# Side-chain choices in a minibinder for a DUF488 protein

Target, a DUF488 domain-containing protein from Methanoregulaceae: MLFTSSFTKSAKHPGAVSIARFPPDWYTGRCYFPLAPKPAMLQIGDWAGYRRRYREEILAPLDPDAVLRELGVEGADHDVVLLCFEKNRSHCHRGLVAEWLEKKTGIRVPELDNGPGIQSTLWDQDCR

Starting minibinder, 63 residues: GKSAVARALERMPFFMRNIVIFVIEKDAEENGTEADLEKVSIEEAKRLLKKNGFSWLIAELDQ

The two are predicted to dock like this:
Amino acid sequence: MLFTSSFTKSAKHPGAVSIARFPPDWYTGRCYFPLAPKPAMLQIGDWAGYRRRYREEILAPLDPDAVLRELGVEGADHDVVLLCFEKNRSHCHRGLVAEWLEKKTGIRVPELDNGPGIQSTLWDQDCR
Amino acid sequence: GKSAVARALERMPFFMRNIVIFVIEKDAEENGTEADLEKVSIEEAKRLLKKNGFSWLIAELDQ
């Protein structure tokens, strides 16, 4: 399956794939730069302008089926997890990728849940 | 008032701001605390950027 997540949550996940232009220097996992924003996009001041340019310049030229093949989603023994910096994907290009793949291919690309927090959210902690 | 870091973040391009927030949040998590942008000095933010390989971004904190 394919998921999105952050470097903080999932940098060591065996299926991690960074889609950041400049990942943290301690990150040693896979990178998939065709989905990374271009360096010039780092200068855009607002989300709406960034979102429009990302869709137009990064996503529109790509073949979504080729992207899935290059990521290794088909036939993988484990999940593939796309990483960027933001804690929440609602204002992050990983959310734009998830939306784009869902629209173009019909696959679901959920945000990976916050790890093994089930024990930390069990009945005694759920009384919060 | 806003701290110097918080004011610098308001002036930054969207994506660069997110990198600075990322290094601050990661450091807080490593220390078992919650991130507080009002309590992080410019000098500490620069140190955290260097620690994570973002030395190229340090100048943006100087206004």

The target site combines aromatic and other nonpolar side chains, including F7, P24, W26, L42, W47, Y50 and F85, with loop backbone at D25 and I44. The binder meets it mainly through helix 2, helped by residues 52 to 56.

All structures and effects on binding here are computed, judged from how a structure prediction model rates the interface, and none is measured. Each trial is compared with the parent, the best design so far. Replacements always refer to the binder.

## Trial 1

Binder P13, in the loop before helix 2, rests against target Q43. What does P13Q do?

Prediction: Affinity is expected to fall sharply, and the model cannot place the binder reliably. Proline's rigidity may set up the start of the helix.

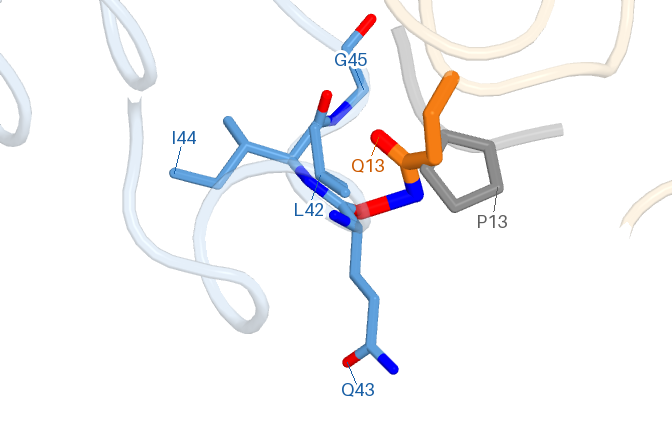
P13Q beside target L42, Q43, I44 and G45, with the old side chain gray, the new one orange and target residues blue. In every panel, a dashed line is a polar contact in that particular model; some don't hold up in repeat predictions, and the text doesn't count them.

## Trial 2

Binder F22, on helix 2, lies against target F7, P24, W26 and F85. How does F22Y fare?

Prediction: Predicted binding is greatly reduced, with no dependable pose. These nonpolar surroundings probably offer the added hydroxyl neither room nor a partner.

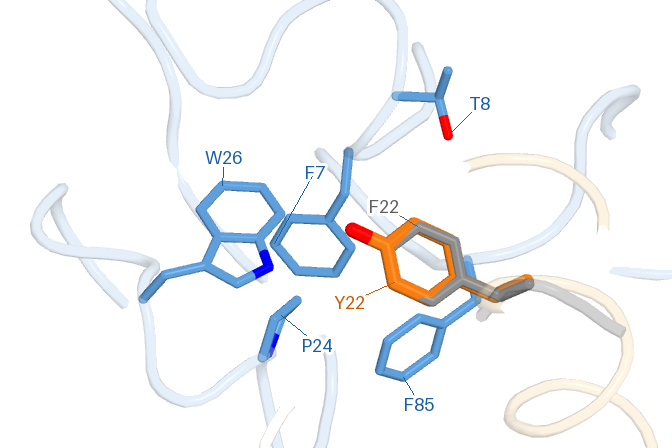
F22Y among target F7, P24, W26 and F85.

## Trial 3

On helix 2, binder F14 contacts target W47, Y50 and H91 and forms a backbone hydrogen bond with I44. Binder M16 touches target L42. What follows from F14N/M16Y?

Prediction: The pair is predicted to be strongly deleterious, leaving the pose uncertain. Either the lost ring at 14 or the added bulk at 16 could be responsible.

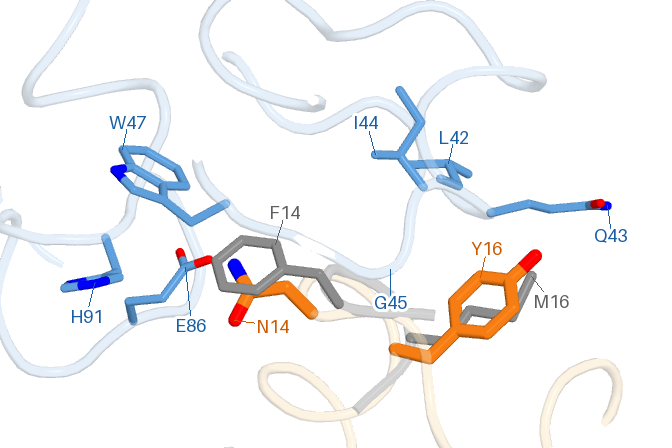
F14N/M16Y near target L42, I44, W47 and H91.

## Trial 4

Binder R17 and E25, both on helix 2, only graze target G45 and K87, respectively. What is the effect of R17Y/E25H?

Prediction: Predicted affinity falls steeply, and no trustworthy pose emerges. Such faint original contacts do not explain the loss.

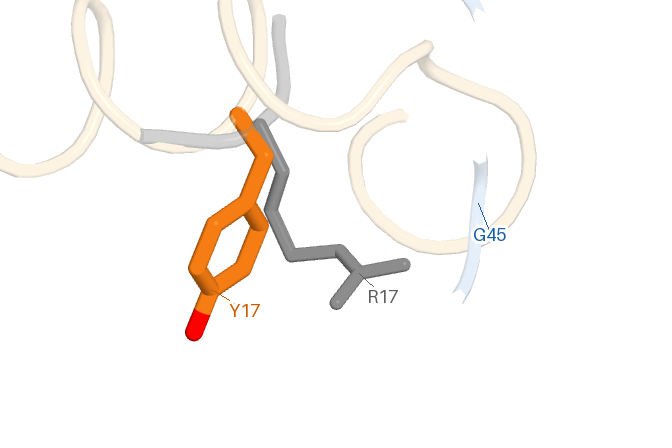
R17Y beside target G45.

## Trial 5

Binder F14 meets target W47, Y50 and H91, while binder F22 occupies the patch around target F7 and F85. How does F14L/F22Y compare?

Prediction: Predicted affinity decreases greatly, and placement is unreliable. F22Y does this alone, so we learn little about leucine at 14.

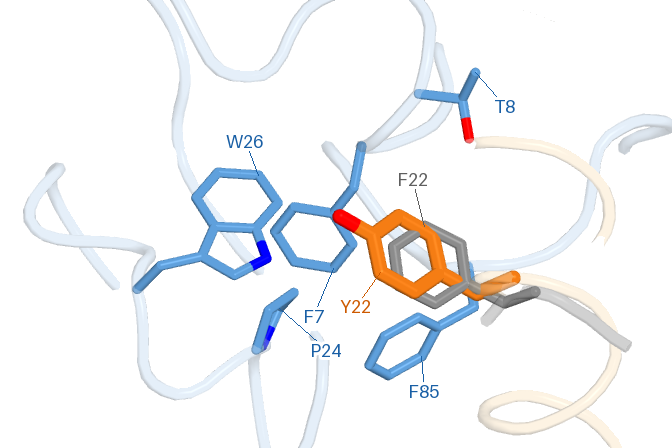
F22Y with target F7, P24, W26 and F85.

## Trial 6

Binder E25 just reaches target K87. What happens with E25W?

Prediction: Predicted binding is essentially unchanged, and the parent stays. The tryptophan lies against target S6, T8, K9 and K87, while binder E29 gains contact with T8 and a salt bridge to K9. However, binder M16 loses target L42 and binder F22 loses target W26, so gains and losses may cancel.

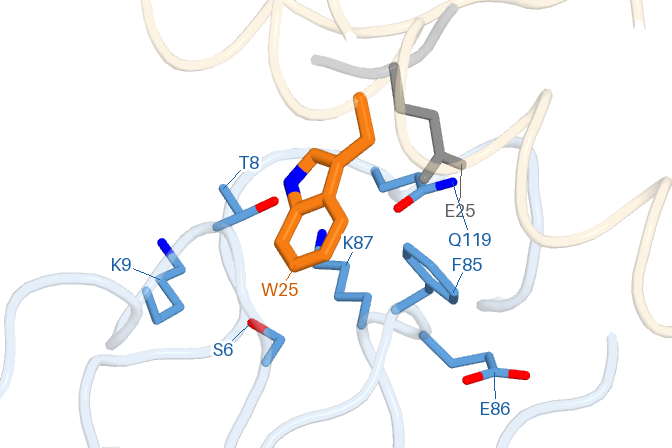
E25W near target S6, T8, K9 and K87.

## Trial 7

Binder G53, in the loop between helices 3 and 4, hydrogen-bonds through its backbone to target D25. What does G53D bring?

Prediction: It is expected to reduce affinity severely, and the binder finds no clear position. The turn may need glycine's backbone freedom, and the new carboxylate may repel target D25.

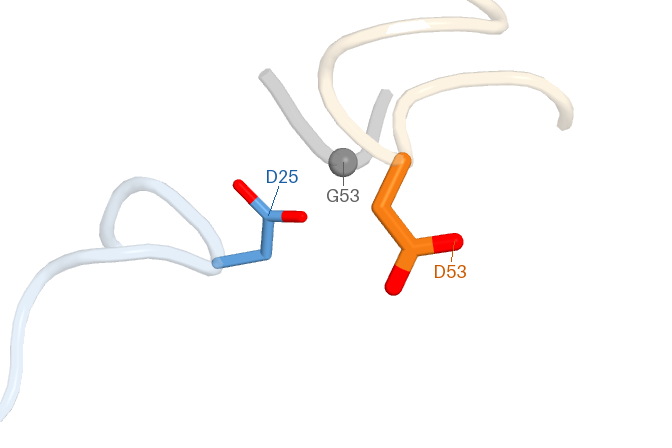
G53D beside target D25.

## Trial 8

The rings of binder F14 and F22 contact the patches around target W47 and F7, respectively. What comes of F14Q/F22Y?

Prediction: Predicted binding is much reduced, without a credible pose. F22Y again masks whatever happens at 14.

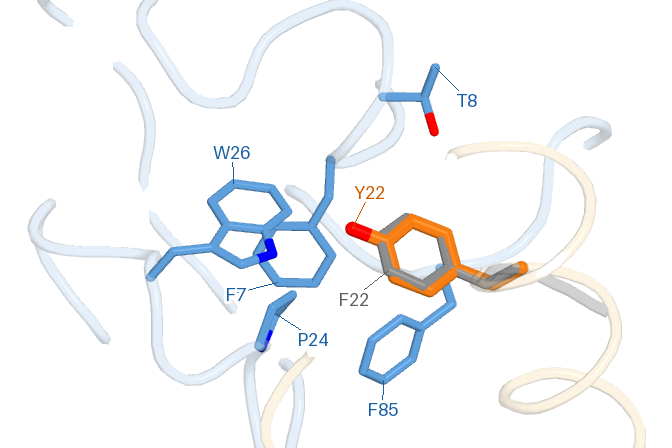
F22Y, overlaid on the parent's pose, with target F7, P24, W26 and F85.

## Trial 9

Binder P13 touches target Q43, and binder E29, on helix 2, brushes target T8. How does P13E/E29R fare?

Prediction: Predicted affinity drops heavily, and the arrangement is uncertain. Losing proline could suffice, as in trial 1, but the charge reversal at 29 may contribute.

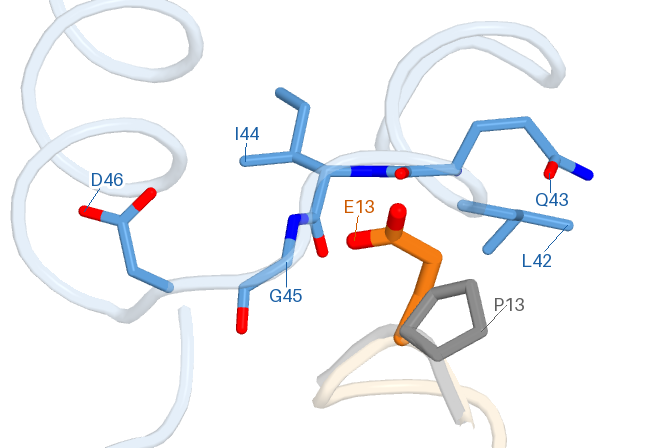
P13E, overlaid on the parent's pose, near target Q43, I44 and D46.

## Trial 10

Binder F14 sits against target W47, Y50 and H91. What does F14Y change?

Prediction: The replacement is predicted to be about neutral and is not kept. Tyrosine retains the old contacts, reaches target D46 and hydrogen-bonds to the backbone of target H91. This pocket apparently accommodates a polar ring, though the new bond may only repay the cost of shedding water.

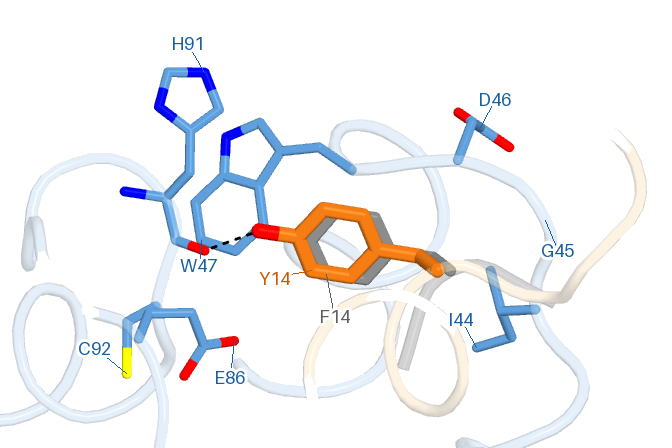
F14Y among target I44, D46, W47 and H91.

## Trial 11

On helix 2, binder I19 leans on target F85, and binder E25 skims target K87. What results from I19V/E25A?

Prediction: Predicted affinity decreases, and the pose becomes doubtful. The shorter valine may cover F85 less well, although neither replacement is tested alone.

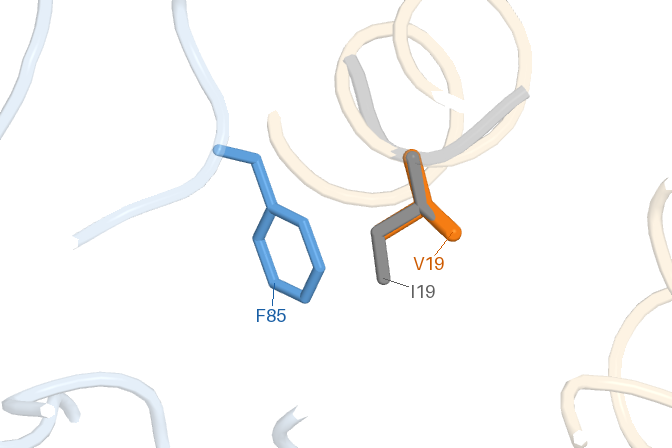
I19V beside target F85.

## Trial 12

Binder F22 nestles among target F7, P24, W26 and F85. What about F22L?

Prediction: Predicted affinity falls substantially, with no settled pose. Leucine is nonpolar but smaller and not flat. Together with F22Y, this suggests that the patch needs both the shape and the nonpolar edge of phenylalanine.

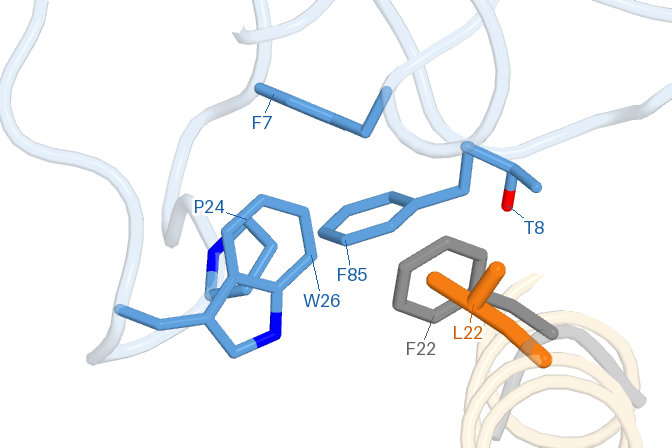
F22L among target F7, P24, W26 and F85.

## Trial 13

Binder E29 makes only glancing contact with target T8. What does E29L do?

Prediction: Predicted binding is about the same, so the parent stands. Leucine also merely grazes T8, suggesting that this rim position does not depend on its charge.

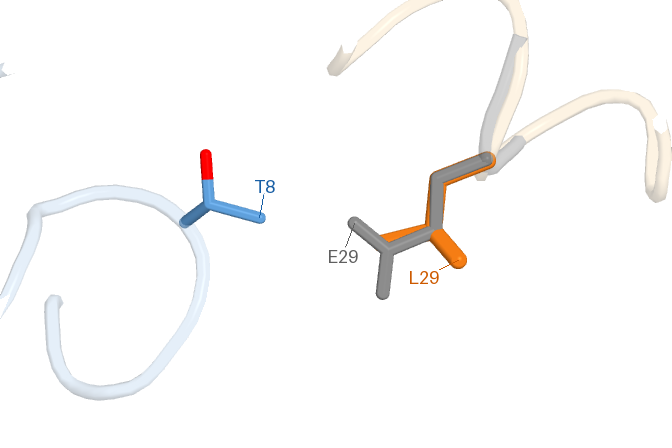
E29L beside target T8.

## Trial 14

Binder F14 contacts target W47, Y50 and H91, and binder K26, on helix 2, lies along target W26. How does F14H/K26L compare?

Prediction: The pair is expected to enhance affinity and becomes the parent. Histidine keeps the old contacts, adds target D46 and hydrogen-bonds to the backbone of target H91. Leucine touches target W26 and T8. Binder E29 also settles against T8, while binder F22 loses target W26.

A compact polar ring may suit the pocket, and leucine may cover the tryptophan better. Neither is isolated, and tyrosine makes similar contacts at 14 without a predicted gain.

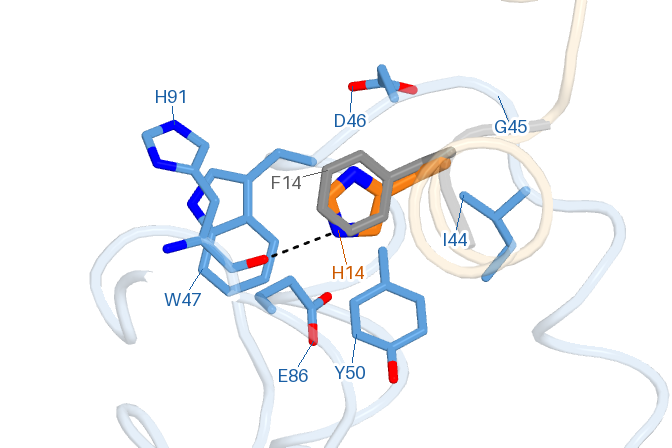
F14H among target I44, D46, W47, Y50 and H91.

## Trial 15

Binder N18, on helix 2, touches and hydrogen-bonds to target E86. Binder A59, in helix 4, has no lasting target contact. What follows from N18G/A59P?

Prediction: Predicted affinity rises, and both replacements are carried forward. Glycine gives up the hydrogen bond and only brushes target F85 and E86, while proline makes no steady contact. The contacts do not explain the gain, though relieved crowding or an adjusted helix 4 is possible.

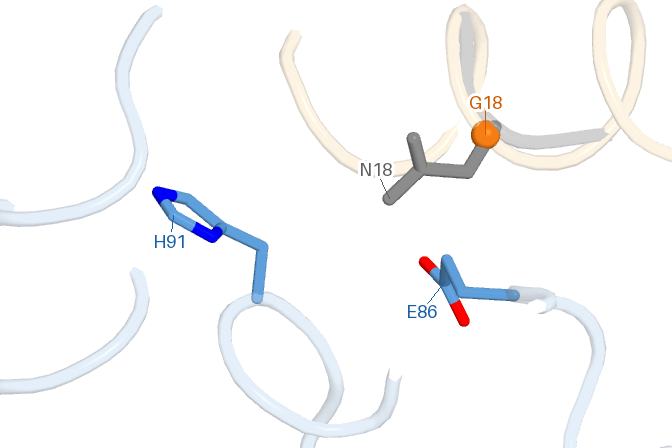
N18G near target E86 and H91.

## Trial 16

Binder P13 touches target Q43. Binder N52, in helix 3, hydrogen-bonds to target W26 and, backbone to backbone, to D25. What is the effect of P13E/N52Y?

Prediction: The pair is predicted to be highly deleterious, and the binder adopts a different pose. Glutamate has no steady contact, and tyrosine meets target F85 in place of the old hydrogen bonds. Disturbing either end of the interface could cause this shift.

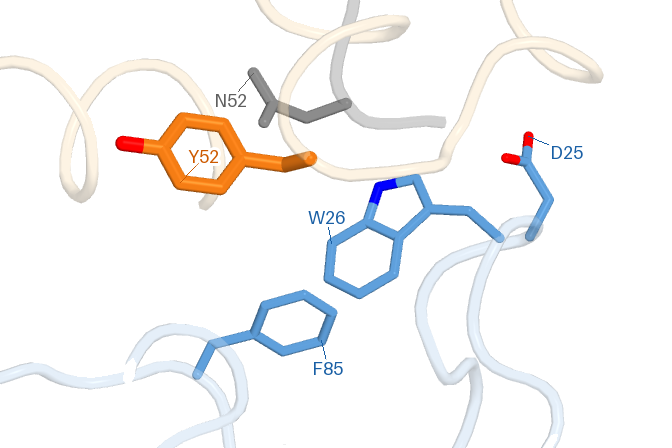
N52Y with target D25, W26 and F85.

## Trial 17

Binder F15, on helix 2, contacts target P37, L42, Y50 and F85 in the parent. How does F15A fare?

Prediction: Predicted binding is greatly improved, and the replacement is kept. Alanine touches only target L42. Lost contacts alone cannot explain this, but the large ring may have kept the helix from seating comfortably.

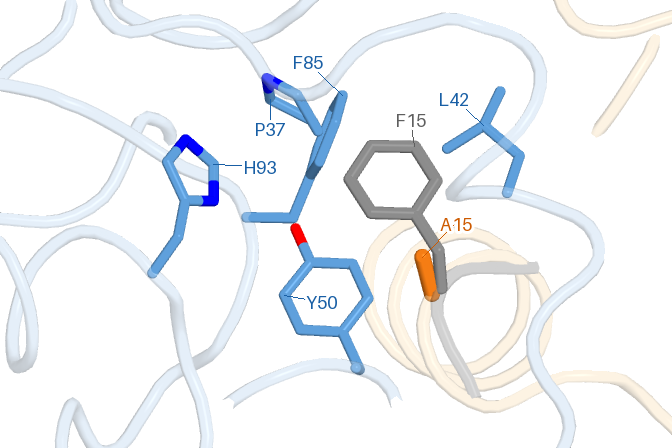
F15A near target P37, L42, Y50 and F85.

## What the predictions favor

The best design carries F14H/F15A/N18G/K26L/A59P. Its interface is modelled with confidence, and its predicted binding is far better than that of the starting design.

Final sequence: GKSAVARALERMPHAMRGIVIFVIELDAEENGTEADLEKVSIEEAKRLLKKNGFSWLIPELDQ

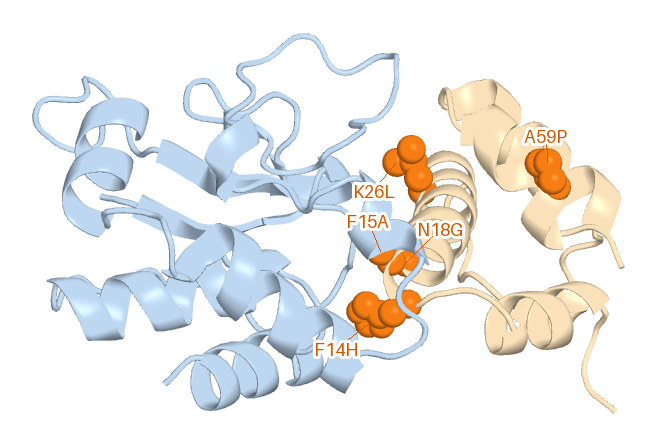
The final complex, with the target pale blue, the binder pale orange and side chains that differ from the start as orange spheres.

Along helix 2, the predictions favor phenylalanine at binder 22 against target F7, P24 and F85, and small alanine at 15 against target L42. Binder 14 accepts a ring beside target W47, Y50 and H91. Histidine there is favored together with leucine at 26, which covers target T8 and W26. Glycine at 18 and proline at 59 are likewise supported only as a pair.

Nonpolar contacts fill out the interface: binder M16 meets target L42, binder I19 meets target F85, and binder F54 and W56 meet target F22 and nearby residues. None of these is varied alone. At the ends, the predictions favor keeping binder P13 by target Q43, and the N52 and G53 turn that hydrogen-bonds to target D25 and W26.

They argue against replacing proline at 13, and against tyrosine or leucine at 22, aspartate at 53 and a bulky ring at 15. Larger nonpolar contacts at the rim, as with tryptophan at 25, bring no predicted gain. This target appears to reward fit more than added contact.